# Reading a minibinder's interface with a putative anti-sigma factor

The surface this binder covers is mostly helical. A hydrophobic patch of leucine and methionine side chains lies between a cluster of charged residues and an acidic loop. It belongs to a putative anti-sigma regulatory factor, a serine/threonine protein kinase from Catenulispora, of which this sequence may be one domain.

Target: MTQSVEAAPRHSRIRTQRGPSAVLTVPARKDYVVIIRSAVAQLAACAGFTTREISDLRLAVNEACALLVTGQQSTGVIECRADVGAALNDAPGDVLRVTLAAPTGAFDTPDTDGLGWTMMTALVDAVAWAQDGVTARVDLKVRRGVRTG

The starting minibinder has 65 residues and meets this surface with a β-sheet and a helix.

Starting design: DDDDANLEPLGARPIRESEGYTTHLIRARNPSGKILYFLTIEDPDGDVRRKRITEEQFDEFAREA

Folding the sequences together gives this model.
């Protein structure tokens, strides 16, 4: 695609000059998911997301990690990238994106009709799955509200 | 969503509790008599998120609980 978006997008480029971020890697085991959950929650808190958004995100991260762990051998890892920013000019407020990735060794297809997936779609603003050869990825997005309460 | 308004509840069953959230499976009838199925997640403040699900999902989620 020559995607000439209507205008040169500000591109995938750098965030709007702020955009706290964190990257961490833990073993793909249930015992370590709390570390991802805590780090993502703290990042969201520092970035001014509401308690409600943070609590929903924590639960969604828990479900996303469970999907990735279920498809893993005990020696695998989950890489979590979380960043705030990337808000388009057409969206007021920042967006927190959490990307959770794991190798797809024994992991074939996520159960996107299952309970965990369904819960994630009810908790955050967008959920996506991608598999790129040897890596499975779940993306979660939370739009920061305008302080609606 | 809006086409799910005015539902007659037929049953609710809790299936998960985590982090202060409670998840239920809901079975309800709409005004036209059709049976609809939902998953709901209630946060500690009592706010509820609701997602329409299929009967097959309802049955499977109930088995997993």

All structures and binding outcomes here are computed estimates, and none has been measured. Each mutant is made from and compared with the working design, the best so far. Edited residues always belong to the binder.

## 1. Leu39→Gln/Ile41→Val/Arg49→His/Phe61→Trp

Leu39 and Ile41 rest on target Met119, with Ile41 also reaching Leu123. Arg49 forms a salt bridge with target Asp56, and Phe61 covers target Asp113, Gly114, Leu115 and Thr118. Suppose these edits were present: would predicted binding be poorer?

Yes, far poorer, and no reliable complex emerges. Putting a polar group against Met119 and giving up a salt bridge are plausible costs, but the edits cannot be judged separately.

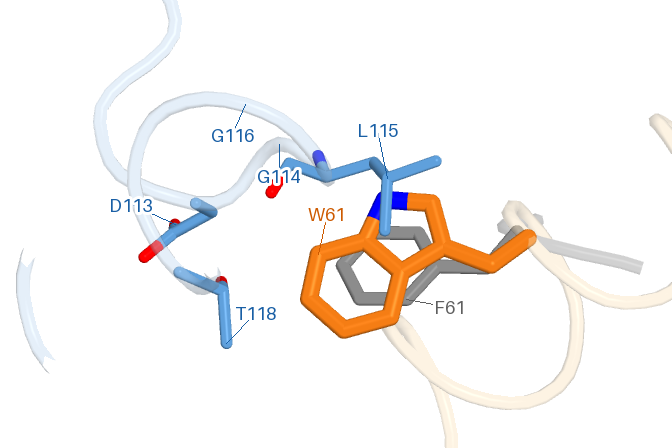
Phe61→Trp, overlaid on the earlier pose near target Asp113, Leu115 and Thr118, with the old side chain gray, the new one orange and target residues blue. Only one of the repeated predictions is pictured each time, with dashes for its possible hydrogen bonds; some don't hold up in repeat predictions, and the text doesn't count them.

## 2. Ser18→Ile

Ser18, on the first strand, only grazes target Leu59. Is this mutant a predicted improvement or a regression?

Neither; it performs on par, and the working design stays. Ile18 does lie against Leu59, but this contact is probably too peripheral to matter much.

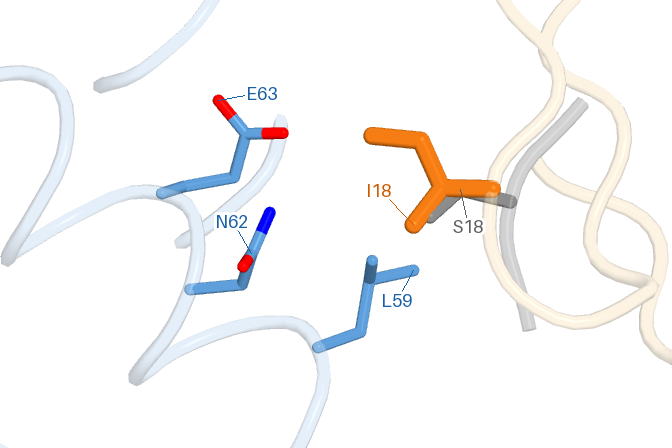
Ser18→Ile beside target Leu59, Asn62 and Glu63.

## 3. Ile53→Tyr

Ile53 sits in a loop and just brushes target Thr118. How does this edit affect predicted binding?

The mutant probably underperforms by a wide margin, with no dependable placement on the target. So faint a contact does not explain the loss; tyrosine may crowd the interface or disturb the binder's own packing.

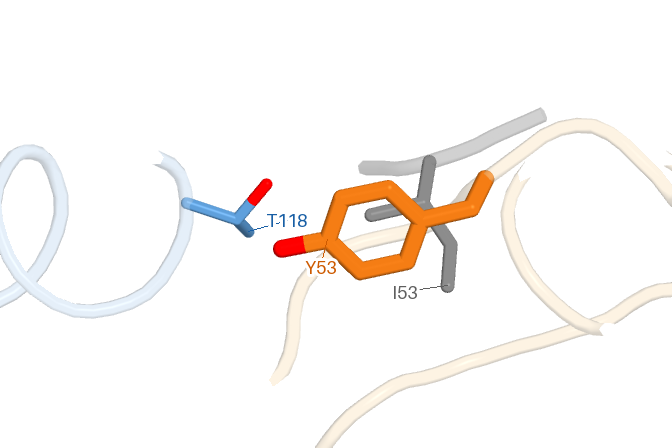
Ile53→Tyr beside target Thr118.

## 4. Lys51→Glu

Lys51, on the fourth strand, lies against target Thr118. With this edit, would the binder be expected to bind more poorly?

Yes, much more poorly, and its position becomes uncertain. Glutamate is shorter and oppositely charged, so it may pack less well and be unwelcome on a target with an acidic loop nearby.

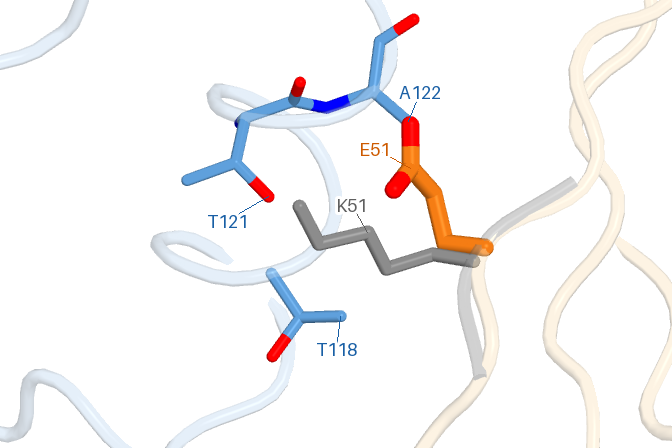
Lys51→Glu, overlaid on the earlier pose near target Thr118, Thr121 and Ala122.

## 5. Ile41→Tyr/Phe61→Arg

Ile41, on the third strand, contacts target Met119 and Leu123, while Phe61 reaches from the helix to target Leu115 and its neighbors. Does the prediction show an improvement or a regression?

A large regression, without a trustworthy pose. Tyrosine may be too bulky, and arginine brings charge to a nonpolar contact; either could be responsible.

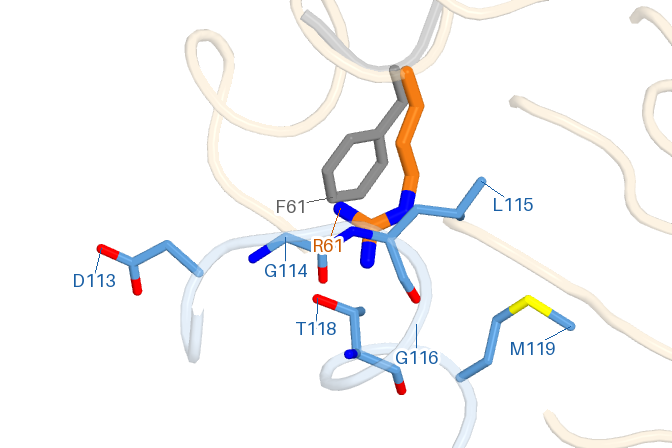
Phe61→Arg, overlaid on the earlier pose near target Asp113, Leu115, Thr118 and Met119.

## 6. Glu19→Asp/Tyr21→Phe/Ile41→Phe/Glu60→Phe

Glu19 forms salt bridges with target Arg37 and Arg58. Tyr21 hydrogen-bonds to target Asp56 and rests on Ser55 and Leu59. Ile41 touches target Met119 and Leu123, and Glu60 sits near the like-charged target Asp111. How does this mutant compare in predicted binding?

It probably falls far short. Asp19 keeps only the Arg37 bridge, and Phe21, lacking a hydroxyl, lies against target Arg37, Arg58, Leu59 and Asn62. Phe41 meets target Leu59 instead of its former partners, and Phe60 hardly reaches target Asp113. Binder Leu39 also loses Met119, and Phe61 loses Asp113, suggesting that the whole sheet sits less well.

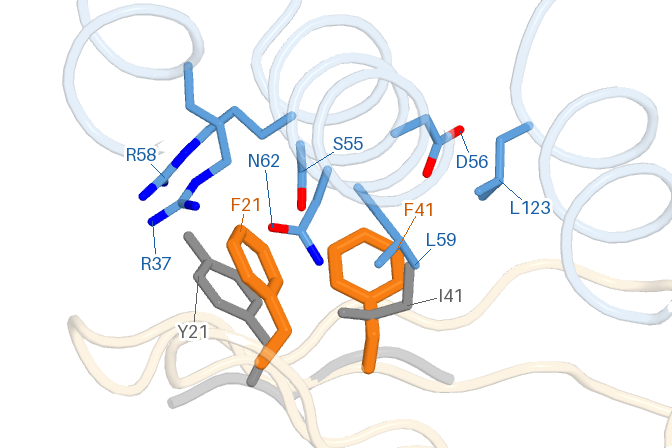
Tyr21→Phe and Ile41→Phe, with the old binder overlaid on the new pose, near target Arg37, Asp56, Leu59 and Leu123.

## 7. Glu19→His/Leu39→Phe/Phe61→Asp/Glu64→Asp

Glu19 pairs with target Arg37 and Arg58, Leu39 contacts target Met119, Phe61 covers target Asp113 and Leu115, and Glu64 lies near target Asp111. Would these edits make for a poorer predicted binder?

Yes, a far poorer one, with no convincing complex. Asp61 would add negative charge beside the acidic loop, and Phe39 may crowd Met119, though neither is tested alone.

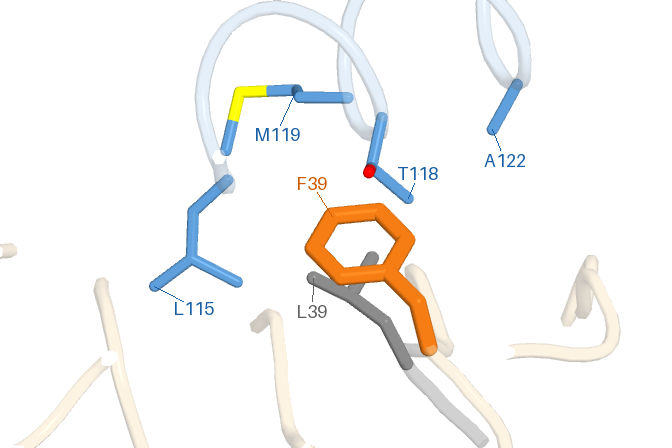
Leu39→Phe beside target Leu115, Thr118, Met119 and Ala122.

## 8. Ile41→Val

Ile41 leans on target Met119 and Leu123. Is removing one of its carbons a predicted improvement or a regression?

An improvement, and this mutant becomes the working design. Val41 keeps Leu123 and gives up Met119, while binder Tyr21 gains target Leu123 and Lys51 gains target Thr121. The smaller side chain probably lets the sheet settle closer. This also makes Val41 an unlikely culprit in mutant 1.

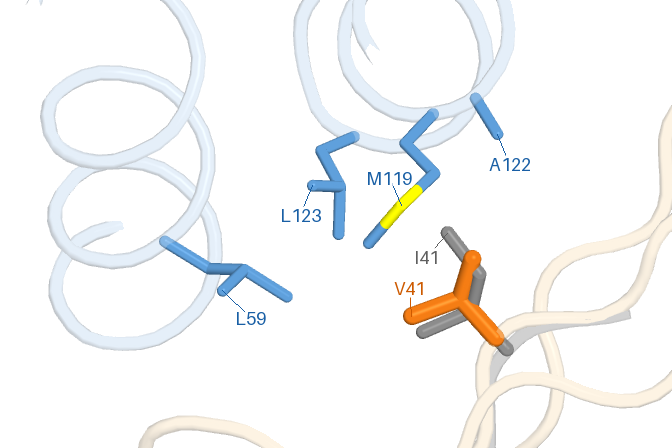
Ile41→Val beside target Leu59, Met119, Ala122 and Leu123.

## 9. Ile15→Met/Glu19→Ser/Lys51→Tyr/Phe61→His

Ile15 and Phe61 both contact target Leu115. Glu19 bridges to target Arg37 and Arg58, and Lys51 runs along target Thr118, Thr121 and Ala122. What do these edits do to predicted binding?

The mutant probably underperforms badly, and no pose is well supported. Serine cannot form the salt bridges and tyrosine may fit poorly in lysine's place, but the cause remains unresolved.

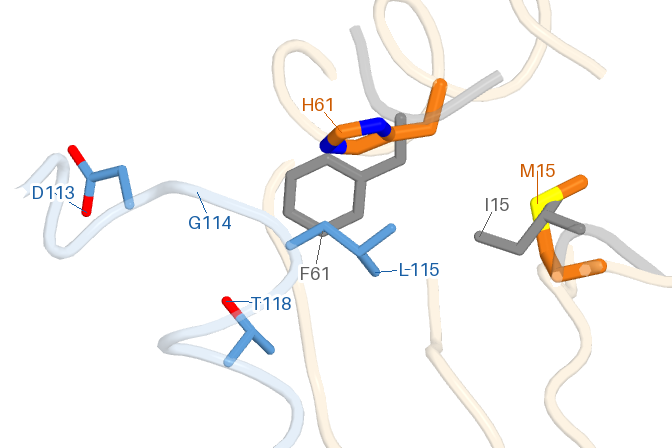
Phe61→His and Ile15→Met, overlaid on the earlier pose near target Asp113, Gly114, Leu115 and Thr118.

## 10. Glu19→Lys/Leu39→Phe/Val41→Ala/Asp47→Tyr

Glu19 pairs with target Arg37 and Arg58, and Asp47 with target Arg52. Leu39 rests on target Leu115, Thr118 and Met119, and Val41 on target Leu123. Suppose all these change: is binding expected to be poorer?

Yes, far poorer, with no settled pose. Lys19 would face arginines, Tyr47 forfeits a salt bridge, and Ala41 may be too small to reach Leu123. Any of these, or the bulk of Phe39, could contribute.

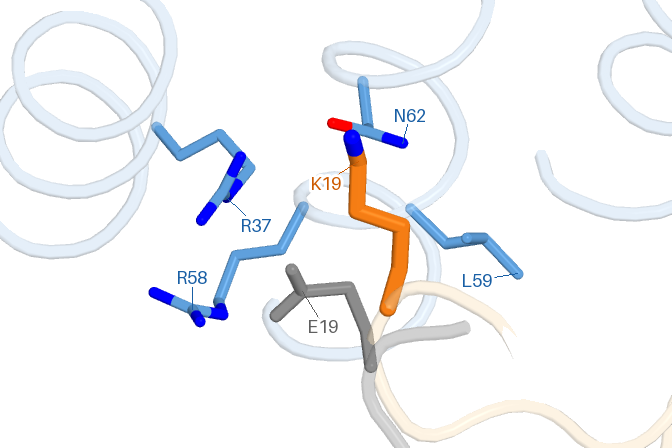
Glu19→Lys, overlaid on the earlier pose near target Arg37, Arg58, Leu59 and Asn62.

## 11. Ile15→Phe/Tyr21→Ser/Arg49→Glu/Lys51→Gln

Ile15 touches target Leu115. Tyr21 hydrogen-bonds to target Ser55 and Asp56 and lies on Leu59 and Leu123. Arg49 pairs with target Asp56, and Lys51 contacts target Thr118, Thr121 and Ala122. Is the modelled result an improvement or a regression?

A steep regression, and the binder cannot be placed reliably. Losing the tyrosine ring probably leaves a gap, while Glu49 could repel Asp56. The share of each edit is unknown.

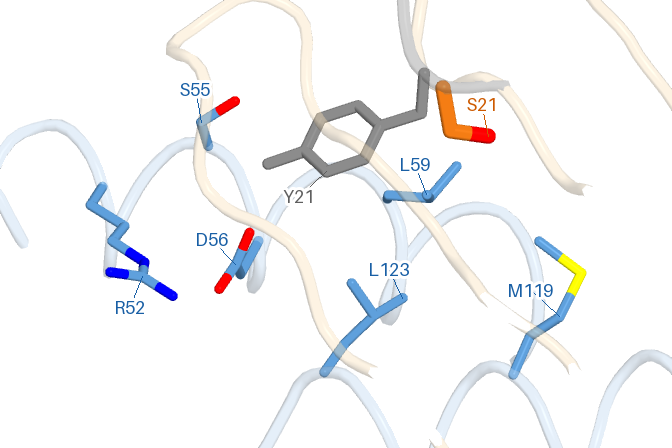
Tyr21→Ser, overlaid on the earlier pose near target Ser55, Asp56, Leu59 and Leu123.

## 12. Glu19→Met/Phe61→Leu

Glu19, in a loop, pairs with target Arg37 and Arg58 and touches Leu59. Phe61 spans target Asp113, Gly114, Leu115 and Thr118. How does this pair affect predicted binding?

It probably matches the working design and is not kept. The binder shifts: Met19 meets target Lys30, Val33, Asn62 and Ala66, and Leu61 meets target Leu115, Thr118 and Met119. Binder Tyr21 gains target Arg37 but loses its hydrogen bonds to Ser55 and the Asp56 backbone. Gains and losses seem to cancel.

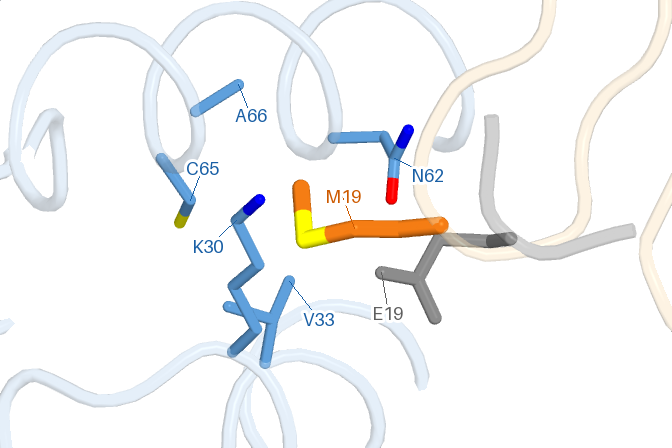
Glu19→Met, with the old binder overlaid on the new pose, near target Lys30, Val33, Asn62 and Ala66.

## 13. Glu19→Met/Glu60→Lys

Glu19 still pairs with target Arg37 and Arg58, and Glu60, on the helix, faces target Asp111. With these edits, would predicted binding be poorer?

No, better, and both carry forward. Met19 lies against target Arg37, Arg58, Leu59 and Asn62, and Lys60 forms a salt bridge with Asp111, although binder Lys51 loses target Thr121. Turning repulsion into attraction is a likely benefit, and methionine's packing may make up for the lost bridges. Neither edit is tested alone.

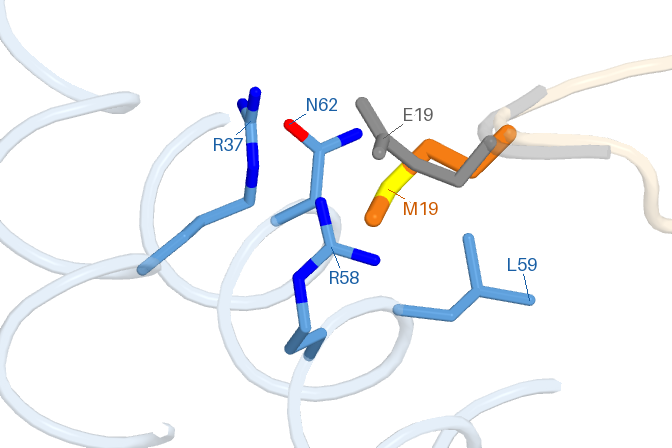
Glu19→Met beside target Arg37, Arg58, Leu59 and Asn62.

## 14. Phe61→Asn

Phe61 covers target Asp113, Gly114, Leu115 and Thr118, where loop meets helix. Is this edit a predicted improvement or a regression?

Neither; it is about level, so Phe61 stays. Asn61 hydrogen-bonds to the backbone of target Asp113 and Leu115 and still touches Gly114 and Leu115. Binder Gln57 and Lys60 also gain contact with Asp113. Polar contacts apparently compensate for the missing ring.

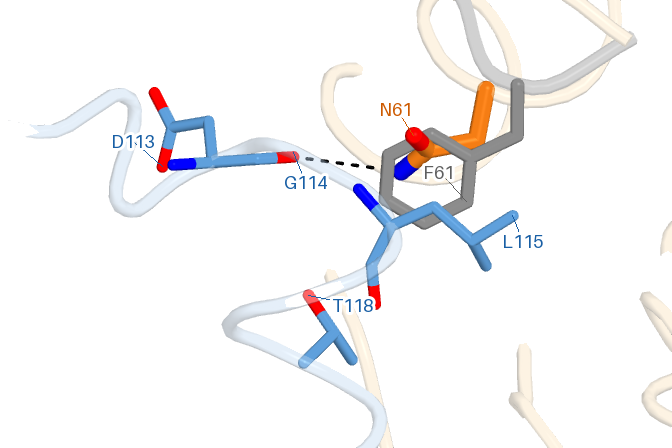
Phe61→Asn beside target Asp113, Gly114, Leu115 and Thr118.

## 15. Ser18→Ile/Ile26→Val/Lys51→Arg/Phe61→Leu

Ser18 skims target Leu59 and Asn62, and Ile26 has no consistent target partner. Lys51 rests on target Thr118, and Phe61 on target Asp113, Gly114, Leu115 and Thr118. How does this mutant compare in predicted binding?

It probably outperforms the working design and replaces it. Arg51 extends across target Thr118, Thr121 and Ala122, while Leu61 keeps Gly114 and Leu115. Ile18 makes only glancing contacts, and Val26 has no steady ones. Binder Val41 regains target Met119 and Gln57 hydrogen-bonds to Thr118, though Arg16 loses Met119 and Leu39 loses Leu115. Arginine's reach and leucine's smaller size may tighten the fit, but the credit cannot be divided.

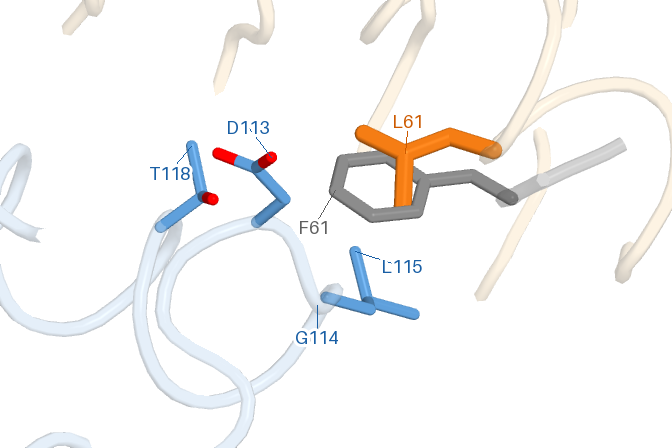
Phe61→Leu beside target Asp113, Gly114, Leu115 and Thr118.

## 16. Ile15→Asp/Arg16→Tyr/Arg49→Lys/Lys60→Leu

Ile15 and Arg16 contact target Leu115. Arg16, Arg49 and Lys60 form salt bridges with target Glu63, Asp56 and Asp111, respectively. Would these edits yield a poorer predicted binder?

Yes, a much poorer one, with no credible pose. Tyr16 and Leu60 cannot form salt bridges, and Asp15 would put charge against a leucine. These probably matter more than the conservative Lys49, though that is untested.

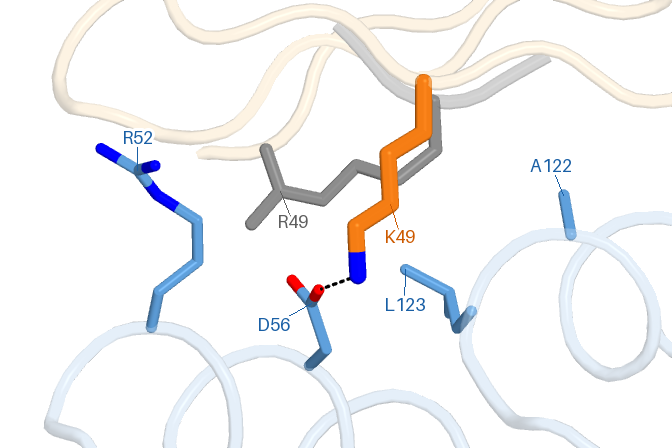
Arg49→Lys beside target Arg52, Asp56, Ala122 and Leu123.

## The final design and what this target wants

Mutant 15 is the best overall, carrying Ser18→Ile/Glu19→Met/Ile26→Val/Ile41→Val/Lys51→Arg/Glu60→Lys/Phe61→Leu. It is predicted to bind far better than the start, with a confidently modelled interface.

Final design: DDDDANLEPLGARPIREIMGYTTHLVRARNPSGKILYFLTVEDPDGDVRRRRITEEQFDKLAREA

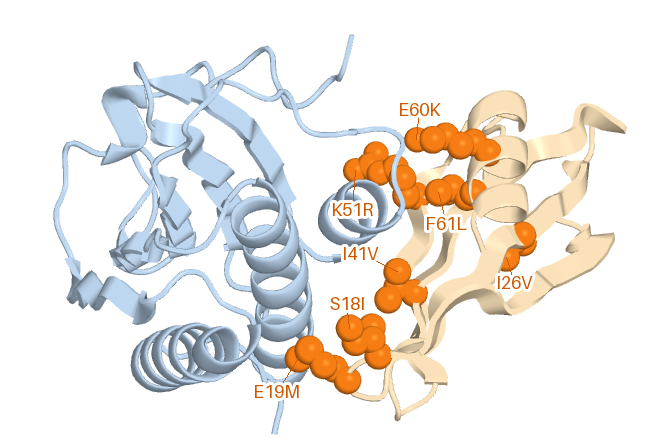
The final complex, with the target pale blue, the binder pale orange and side chains that differ from the start as orange spheres.

The predictions favor modest aliphatic side chains over target Leu115, Met119 and Leu123, supplied by binder Ile15, Leu39, Val41 and Leu61. The clearest single gain is valine over isoleucine at 41. Position 61 also accepts phenylalanine or asparagine. Binder Tyr21 combines packing on target Leu59 with hydrogen bonds to Ser55 and Asp56, methionine suits position 19, and Gln57 hydrogen-bonds to target Asp113 and Thr118.

Around this center, the predictions favor positive side chains: binder Arg16 facing target Glu63, Arg49 facing Asp56, Lys60 facing Asp111, and Arg51 lying along Thr118, Thr121 and Ala122. They argue most directly against glutamate at 51 and tyrosine at 53. Aromatics at 39 or 41, charge at 15 or 61, and replacing Tyr21 also look risky, though each appears only alongside other edits.